# Designing a minibinder against a nodulation ATP-binding protein

The target was the nodulation ATP-binding protein I family protein from Olsenella.

Target sequence: MSWCARGLEFSYEGVPVIAGLDLSLRPGELVALVGRNGAGKSTLMRLLLGELAPDAGELLVLGERPVTHRHYPRVAYVSQDSLRGYRHFPTTVRELLQVHCRQLGIKSDVGELLAQVRLEGSLDKALDQLSGGQLQRVGLLVALLKDARLILLDEPTNGVDASFSDELFQVLRDMADAGKAVLVVTHHPDELEGRADRVIRLRDGSIEEVVQLSEGDVGA

Starting binder sequence: RGPMTIEELSKKIAFPFGSPEEGFDFMVAYARQTDKAEGTLEYIRELKEDLENLLNTSKKDKALLKRILKAAEEAEKKVEEIIAQ

Computed backbone of the complex, before any changes:
């Protein structure tokens, strides 16, 4: 299990947000998580990242309780909201990628890496010179270079065009086929049609619905 | 004029690396590998101030806030050492 929740409960100041959740993600799965705002999606992400401690139940991430240690480098996380704050960090895209790759022991040419996200001409731009969609592409590239075992993405295509979104989801499918576990929080599950293994609908902190998907079902 | 939440601050530090600690580790590596260590130190100190303010006003998540503040203090010290070389 890449992660497993059993009877998971969490409340903010006595207000229940996760209400007895039983859910797991296996290596090789690409799963979409959907639901209305307030359904508990962001809170679940924070629990998986060890930012929140459960009030009850069990949560294991890569076989360990997330609140007891950092999941670095085994977990990759991308959130659209954090992009806006980080754009003020005084770096160029080139410097960001060069420093990050050196930290990871990656020898790839940073220009070639940027081409994978269609930004090959932006190497010497500061982060605040990028559009929101361009910054999202940089953030996705940086997060996915980690070679993590568990990939958590919170609305990763918000602010990017449909062509890039399609390419990203194919990359995520390929990562899942290679044995990684991928969870995508999205308001647009139709974008994952033909790629996701399951769509899980969350409502009021519990599972409302699970829809199994298959690439073969479209044609049959 | 609400105070910054721990969630907002955590995401501001963690992106795109996955955790606040990883974000600070990147900032130290950035200071070591570029000519921008002094600007990086100033950025870390601004984040430290935000963390301290949130710790003083928050009723929840004090253990997480203290964990992140410790990481910020360690990063600050490492960048100060880089500048002093």
């Amino acid at each position: 299990m890449s992660w497993c929740a059993r009877g998971l409960e969490f409340s903010y100041e006595g207000v229940p947000v996760i209400a007895g959740l039983d859910l797991s993600l296996r290596p090789g799965e690409l799963v979409a998580l959907v639901g209305r705002n307030g359904a508990g999606k962001s809170t679940l992400m924070r629990l998986l990242l060890g930012e929140l401690a459960p009030d009850a139940g069990e949560l294991l991430v890569l076989g360990e309780r997330p609140v007891t240690h950092r999941h670095y480098p085994r977990v990759a996380y991308v959130s659209q909201d954090s992009l806006r704050g980080y754009r003020h960090f005084p770096t160029t895209v080139r410097e960001l990628l060069q420093v990050h790759c050196r930290q990871l022991g990656i020898k790839s040419d940073v220009g070639e890496l940027l081409a994978q996200v269609r930004l090959e001409g932006s190497l010497d731009k500061a982060l605040d010179q990028l559009s929101g969609g361009q910054l999202q592409r940089v953030g996705l590239l940086v997060a996915l270079l980690k070679d993590a075992r568990l990939i958590l993405l919170d609305e990763p295509t918000n602010g990017v065009d449909a062509s890039f979104s399609d390419e990203l989801f194919q990359v995520l499918r390929d990562m899942a086929d290679a044995g990684k576990a991928v969870l995508v929080v999205t308001h647009h599950p139709d974008e994952l049609e033909g790629r996701a293994d399951r769509v899980i609908r969350l409502r009021d902190g519990s599972i409302e619905e699970v829809v199994q998907l298959s690439e073969g079902d479209v044609g049959a | 004029r609400g105070p910054m939440t721990i969630e907002e601050l955590s995401k501001k530090i963690a992106f795109p690396f996955g955790s606040p600690e990883e974000g600070f580790d990147f900032m130290v590596a950035y200071a070591r590998q570029t000519d921008k260590a002094e600007g990086t130190l100033e950025y870390i100190r601004e984040l430290k101030e935000d963390l301290e303010n949130l710790l003083n006003t928050s009723k929840k998540d004090k253990a997480l806030l203290k964990r992140i503040l410790k990481a910020a203090e360690e990063a600050e010290k490492k960048v100060e050492e880089i500048i002093a070389q």

All structures and effects on binding described here were predicted by computer rather than measured.

## The loop after helix 1 and its surroundings

Trial 1 changed the binder's proline 16 to methionine and tyrosine 43 to proline. Pro16, in the loop after helix 1, had rested on target Val142, and Tyr43, in helix 3, on target Phe89. The binder bearing both changes was predicted to underperform the starting design, which remained the baseline.

Met16 reached further across a hydrophobic patch that included target Leu83, Leu96 and Val138, but neighbouring binder Phe15 lost some packing and Pro43 made no lasting contact. Proline may also have distorted helix 3, although the effects of the two changes could not be separated.

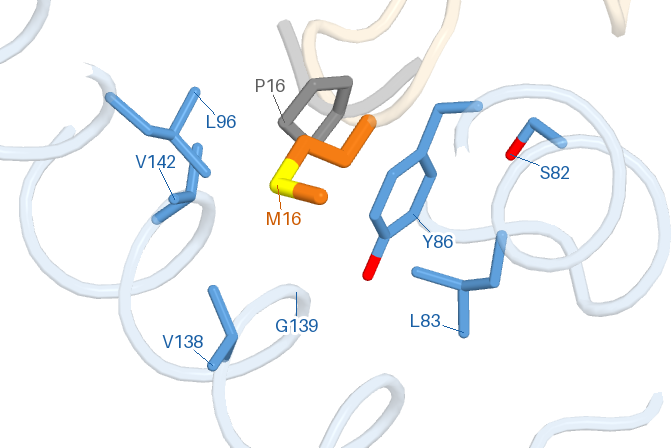
Proline 16 to methionine, with the old side chain in gray, the new one in orange and target residues, including Leu83, Leu96 and Val142, in blue. Dashes in these pictures mark polar contacts in a single prediction; the text follows the consensus of the predictions, so the two can differ.

Trial 2 changed only the binder's proline 16 to tryptophan, again at the contact with target Val142. Following this change, the complex was predicted to be about as stable as the baseline, and proline was retained. Trp16 lay against target Gly139 and Val142, while binder Phe15 left target Leu83. The site apparently had room for a large ring but gained little from it.

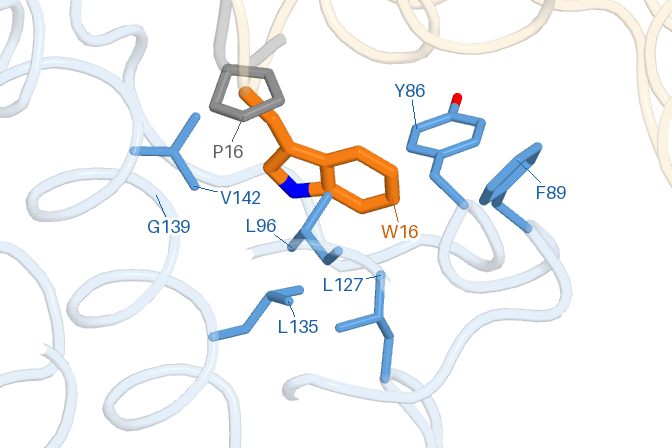
Proline 16 to tryptophan, with target Tyr86, Leu96, Gly139 and Val142.

Trial 3 changed the binder's phenylalanine 17 to tryptophan and glutamate 21 to isoleucine. Phe17, in the loop, had touched target Tyr86, His100 and Val142, with a backbone hydrogen bond to Lys146. Glu21, in helix 2, had touched target Arg70. Swapping in the pair left predicted binding about the same, and neither was kept.

Trp17 met target Tyr72 and His100, binder Phe15 picked up target Val142, and Ile21 found no steady partner. The aromatic rings seemed able to redistribute their packing at little cost.

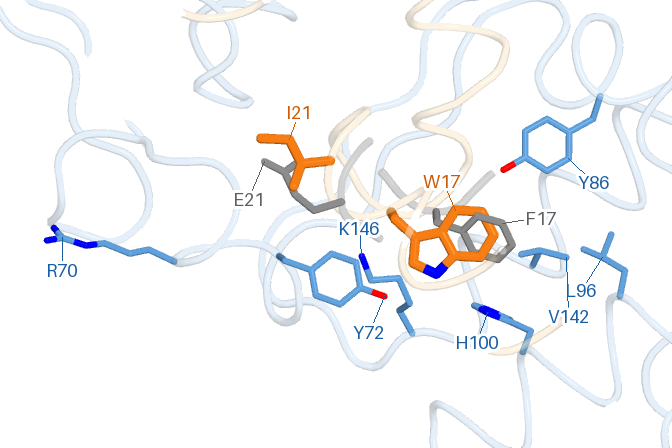
Phenylalanine 17 to tryptophan and glutamate 21 to isoleucine, with target Arg70, Tyr72, Tyr86 and His100.

## Helices 1 and 2

Trial 4 changed the binder's isoleucine 6 to valine, shortening a helix 1 side chain that had only grazed target Arg46. The computed verdict was neutral, and the baseline stood. Val6 had no persistent contact, suggesting that this position lay too far toward the edge to matter much.

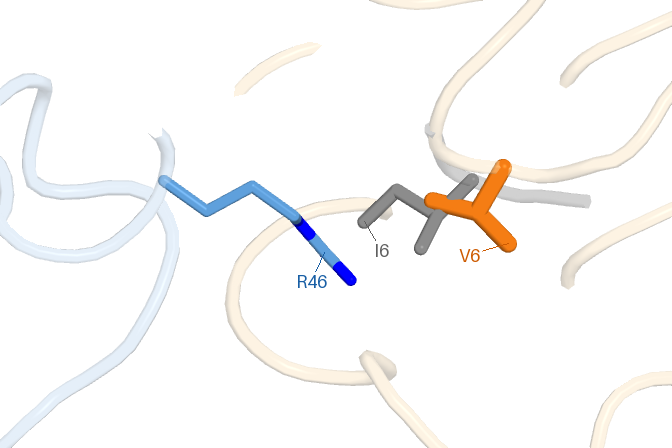
Isoleucine 6 to valine, with target Arg46.

Trial 5 changed the binder's glutamine 33 to lysine in helix 2, where Gln33 had leaned on target Val99 and Arg102. The binder bearing lysine was predicted to underperform the baseline and was set aside. Lys33 lost the valine contact and brought its positive charge close to the arginine, so repulsion and poorer packing were both plausible causes.

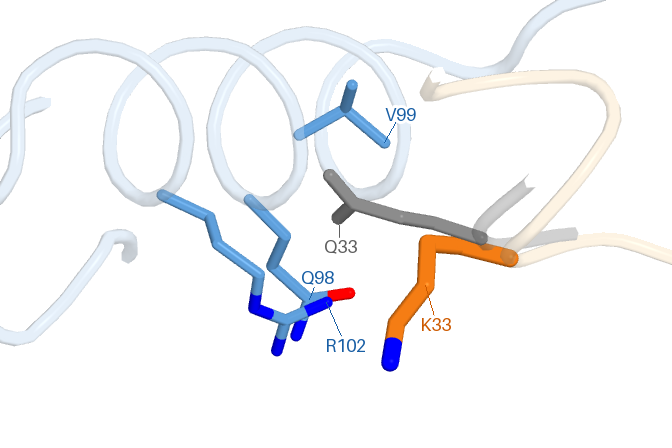
Glutamine 33 to lysine, with target Gln98, Val99 and Arg102.

Trial 6 changed the binder's glutamate 21 to tyrosine, replacing the residue that lay against target Arg70. After the change, the modelled complex was about equally stable, and the baseline was kept. Tyr21 touched target Thr68 and His69 instead, probably trading one modest surface contact for another.

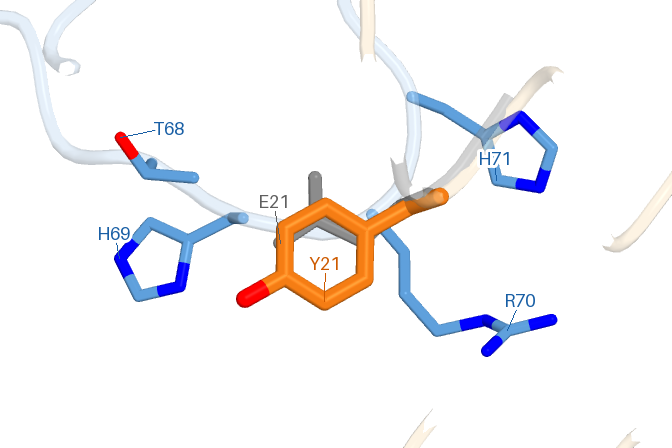
Glutamate 21 to tyrosine, with target Thr68, His69 and Arg70.

Trial 7 changed the binder's tyrosine 30 to tryptophan and aspartate 61 to valine. Tyr30, in helix 2, had sat among target Phe89, Thr91, Glu95 and Val99, hydrogen bonding to Glu95 and the backbone of Pro90. Asp61, in the loop before helix 4, had only brushed target Arg46, Glu51 and Leu52. Swapping in these residues gave a weaker predicted binder, which was discarded.

Trp30 preserved the packing but exchanged the tyrosine's hydrogen bonds for a bond to target Thr91, while Val61 scarcely reached target Leu52. Binder Phe15 also lost some packing. The missing tyrosine hydroxyl was a likely cause, though Val61 may have contributed.

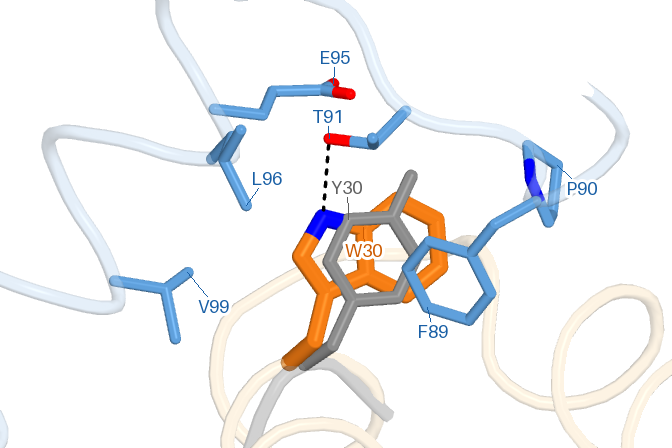
Tyrosine 30 to tryptophan, with target Phe89, Pro90, Thr91 and Glu95.

Trial 8 changed the binder's lysine 12 to tyrosine in helix 1, where Lys12 had rested on target Gly85. The computed verdict was a gain, and this design became the baseline.

Tyr12 touched the same glycine, so its own contacts did not explain the result. Elsewhere, binder Tyr43 gained target His88 and binder Asp61 formed a salt bridge with target Arg46, while binder Glu7 and Phe15 lost some packing. The binder may have settled slightly differently against the target.

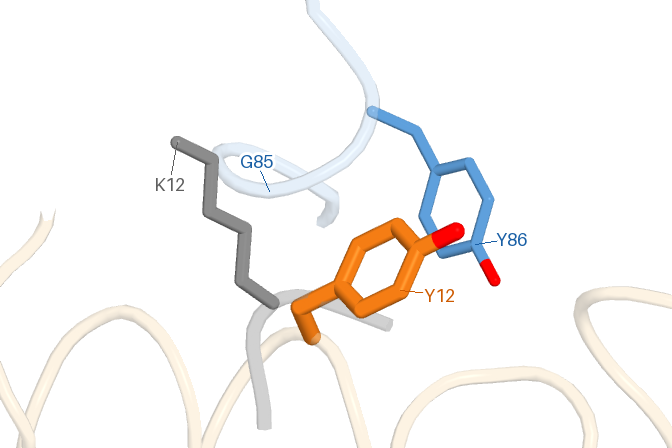
Lysine 12 to tyrosine, with target Gly85 and Tyr86.

Trial 9 changed the binder's tyrosine 30 to methionine and glycine 39 to glutamine. Tyr30 had packed beside target Phe89 and bonded to Pro90 and Glu95, whereas Gly39, in helix 3, had hardly reached target Pro90. The binder bearing this pair was predicted to fall short of the baseline and was dropped.

Met30 kept the packing without the hydrogen bonds, and Gln39 settled against target Pro90. As in trial 7, the result suggested that packing alone could not replace the tyrosine hydroxyl, but a second change again left the cause uncertain.

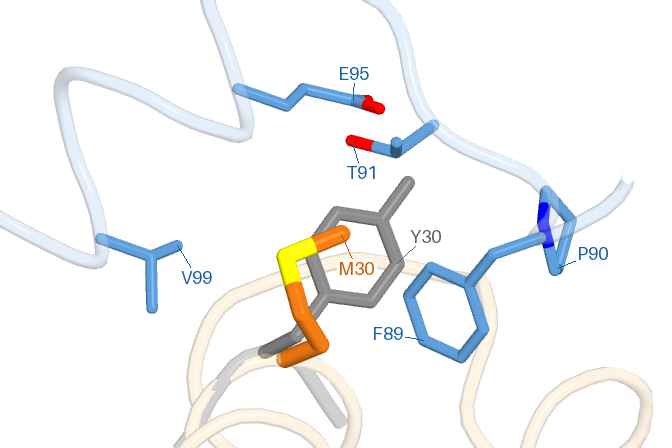
Tyrosine 30 to methionine, with target Phe89, Pro90, Glu95 and Val99.

## The charged edge around target Arg46

Trial 10 changed the binder's aspartate 61 to glutamate, lengthening the acid that paired with target Arg46. Following the change, the predicted stability of the complex was about the same, and aspartate stayed. Glu61 kept the salt bridge, so either length apparently served. New contacts from binder Ser19 and Glu22 to the target stretch from Arg70 to Tyr72 brought no clear benefit.

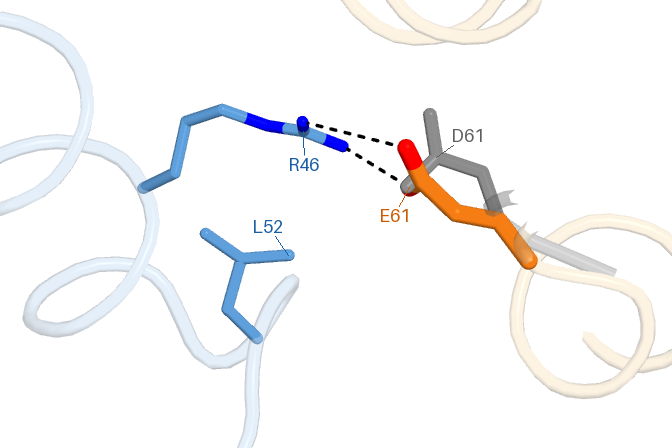
Aspartate 61 to glutamate, with target Arg46 and Leu52.

Trial 11 changed the binder's serine 10 to arginine in helix 1. In this baseline, Ser10 had only lightly touched target Glu51. Swapping in arginine was expected to give an equally good binder, and it was not adopted. Arg10 formed a salt bridge with target Glu51 but also pressed against target Arg46, so attraction and repulsion may have cancelled.

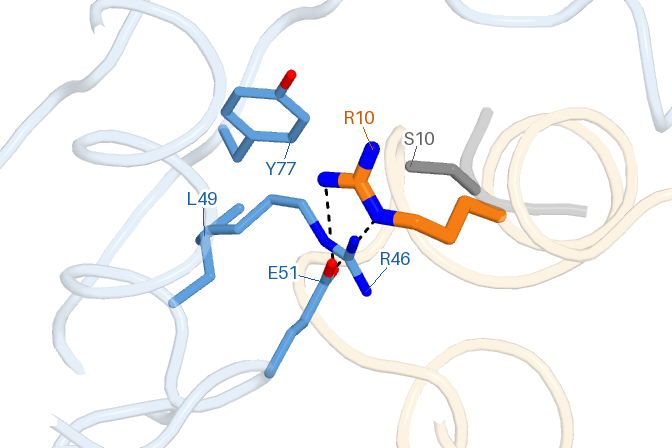
Serine 10 to arginine, with target Arg46, Leu49 and Glu51.

## The central loop and the face around target Tyr86

Trial 12 changed the binder's phenylalanine 17 to alanine and alanine 29 to glycine. Phe17 had nestled against target Tyr86, His100 and Val142, and Ala29, in helix 2, against target Gln103. The computed verdict was a loss, and both changes were discarded.

Ala17 contacted only target Lys146, and Gly29 merely skimmed target Val99 and Gln103. Binder Phe15 gained target Leu96 and His100, evidently without making up the difference. Since tryptophan had been tolerated at position 17, lost aromatic bulk was a reasonable explanation, although glycine could also have loosened helix 2.

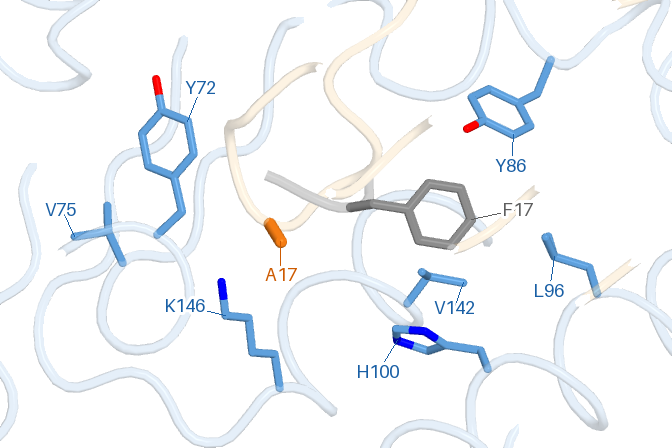
Phenylalanine 17 to alanine, with target Tyr86, His100, Val142 and Lys146.

Trial 13 changed the binder's phenylalanine 15 to threonine and glutamate 22 to serine. Phe15, in the loop, had covered target Tyr77, Val78, Ser79, Asp81, Ser82 and Gly139. Glu22, in helix 2, had formed a salt bridge with target Lys146. The binder bearing both smaller residues was predicted to perform like the baseline, which was retained.

Thr15 touched target Tyr77 and hydrogen bonded to Ser79 and Ser82, while Ser22 gave up the salt bridge and met target Tyr72. On this partly polar surface, hydrogen bonds may have compensated for the lost interactions.

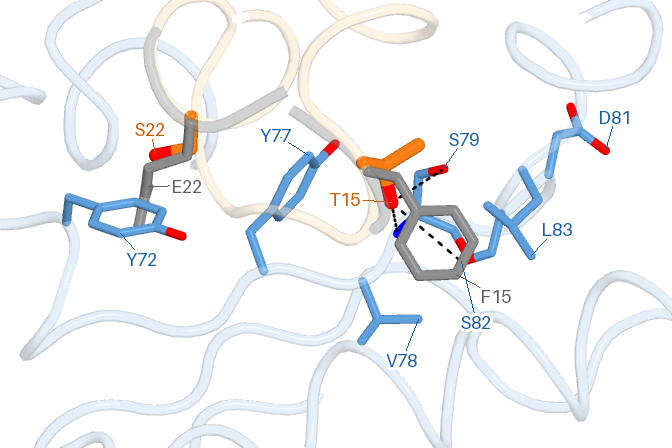
Phenylalanine 15 to threonine and glutamate 22 to serine, with target Tyr72, Tyr77, Ser79 and Ser82.

Trial 14 changed the binder's tyrosine 12 to glutamine and glycine 23 to alanine. Tyr12 had lain on target Gly85, and Gly23, in helix 2, had grazed target Tyr86. Following these changes, the complex was predicted to be more stable, and both entered the baseline.

Gln12 and Ala23 made the same contacts as their predecessors, offering no direct explanation. Elsewhere, binder Lys11 switched its salt bridge from target Asp81 to Asp154, and binder Glu7 and Phe15 regained target Arg46 and Leu83, respectively. Both new residues favor helices more than those they replaced and may have steadied the fold, but neither could be credited alone.

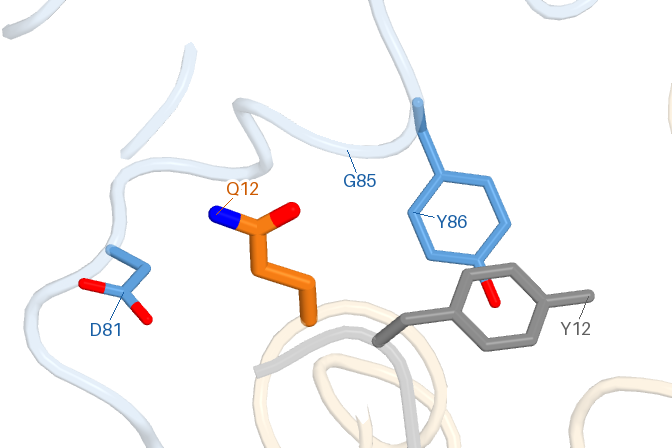
Tyrosine 12 to glutamine, with target Asp81, Gly85 and Tyr86.

Trial 15 changed the binder's tyrosine 43 to lysine. Tyr43 had fitted against target Tyr86, His88 and Phe89 and hydrogen bonded to the backbone of Gly85. Swapping in lysine weakened predicted binding, so tyrosine stayed. Lys43 held only target Phe89, and binder Ala14, Phe15 and Pro16 also lost some packing. Consistent with trial 1, this cluster of target rings seemed to prefer an aromatic partner able to reach the backbone with a hydrogen bond.

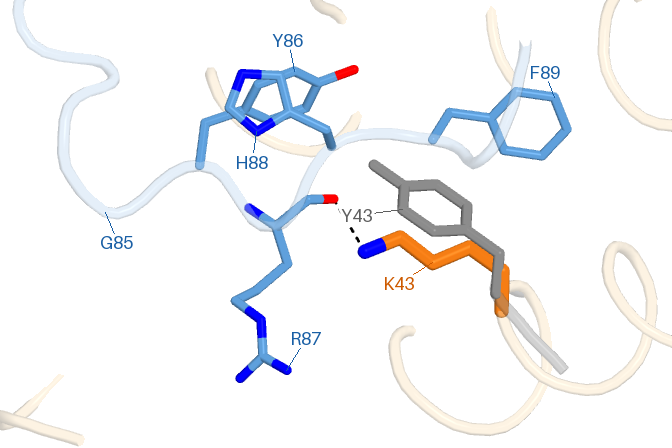
Tyrosine 43 to lysine, with target Gly85, Tyr86, His88 and Phe89.

Trial 16 changed the binder's glycine 18 to phenylalanine in the loop, where Gly18 had made glancing contact with target Leu49, Tyr77 and Lys146. The computed verdict was neutral, and glycine was retained.

Phe18 reached target Leu49, Thr68, His71, Tyr72 and Val75, but the binder shifted position. Binder Lys11 lost its salt bridge to target Asp154, and binder Ile13 its backbone hydrogen bond to target Tyr86. These losses probably offset the added packing.

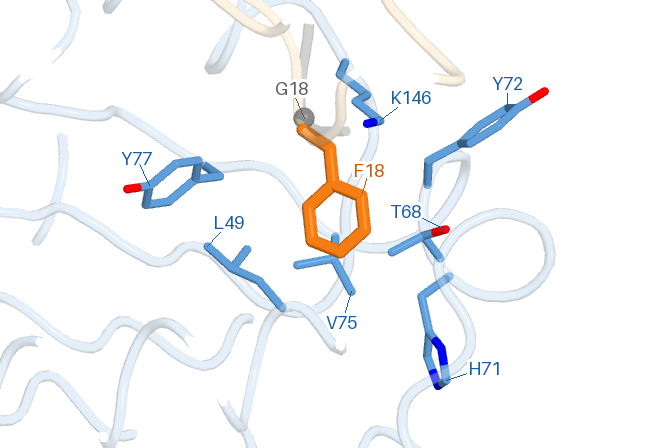
Glycine 18 to phenylalanine, with target Leu49, Thr68, His71, Tyr72 and Val75.

## The interface as a whole

The best design came from trial 14 and was predicted to bind far better than the start. Its net changes were lysine 12 to glutamine, by way of tyrosine, and glycine 23 to alanine.

Final binder sequence: RGPMTIEELSKQIAFPFGSPEEAFDFMVAYARQTDKAEGTLEYIRELKEDLENLLNTSKKDKALLKRILKAAEEAEKKVEEIIAQ

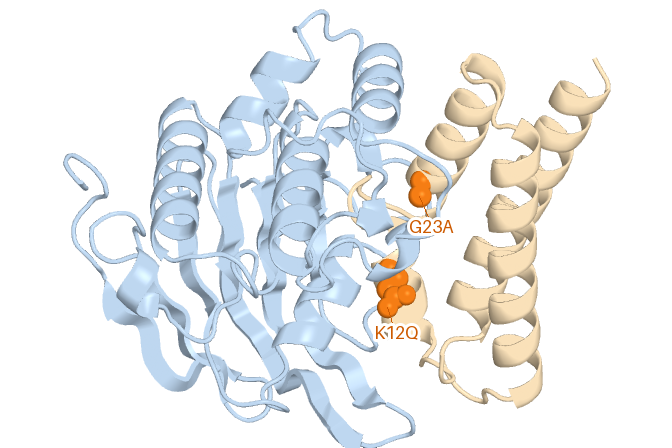
The final complex, with the target in pale blue, the binder in pale orange and the side chains that differ from the start as orange spheres.

The predictions favored a binder with two tyrosines beside target Phe89: Tyr30, bonding to target Pro90 and Glu95, and Tyr43, bonding to target Gly85 among the neighbouring rings. They also appeared to favor a large aromatic residue at binder position 17, against target His100. The evidence was most direct for Tyr43, since positions 17 and 30 were changed only alongside others. Binder Phe26 and Met27 completed this hydrophobic face but were never varied.

Around that core, the predictions favored binder Gln12 together with Ala23, and uncharged glutamine over lysine at position 33, beside target Arg102. Binder positions 15 and 21 tolerated quite different side chains, either acid served at 61, and extra bulk at 16 or 18 brought no gain. The changes to avoid, on these predictions, were replacing Tyr30 or Tyr43, putting lysine at position 33, and trimming Phe17 and Ala29 together.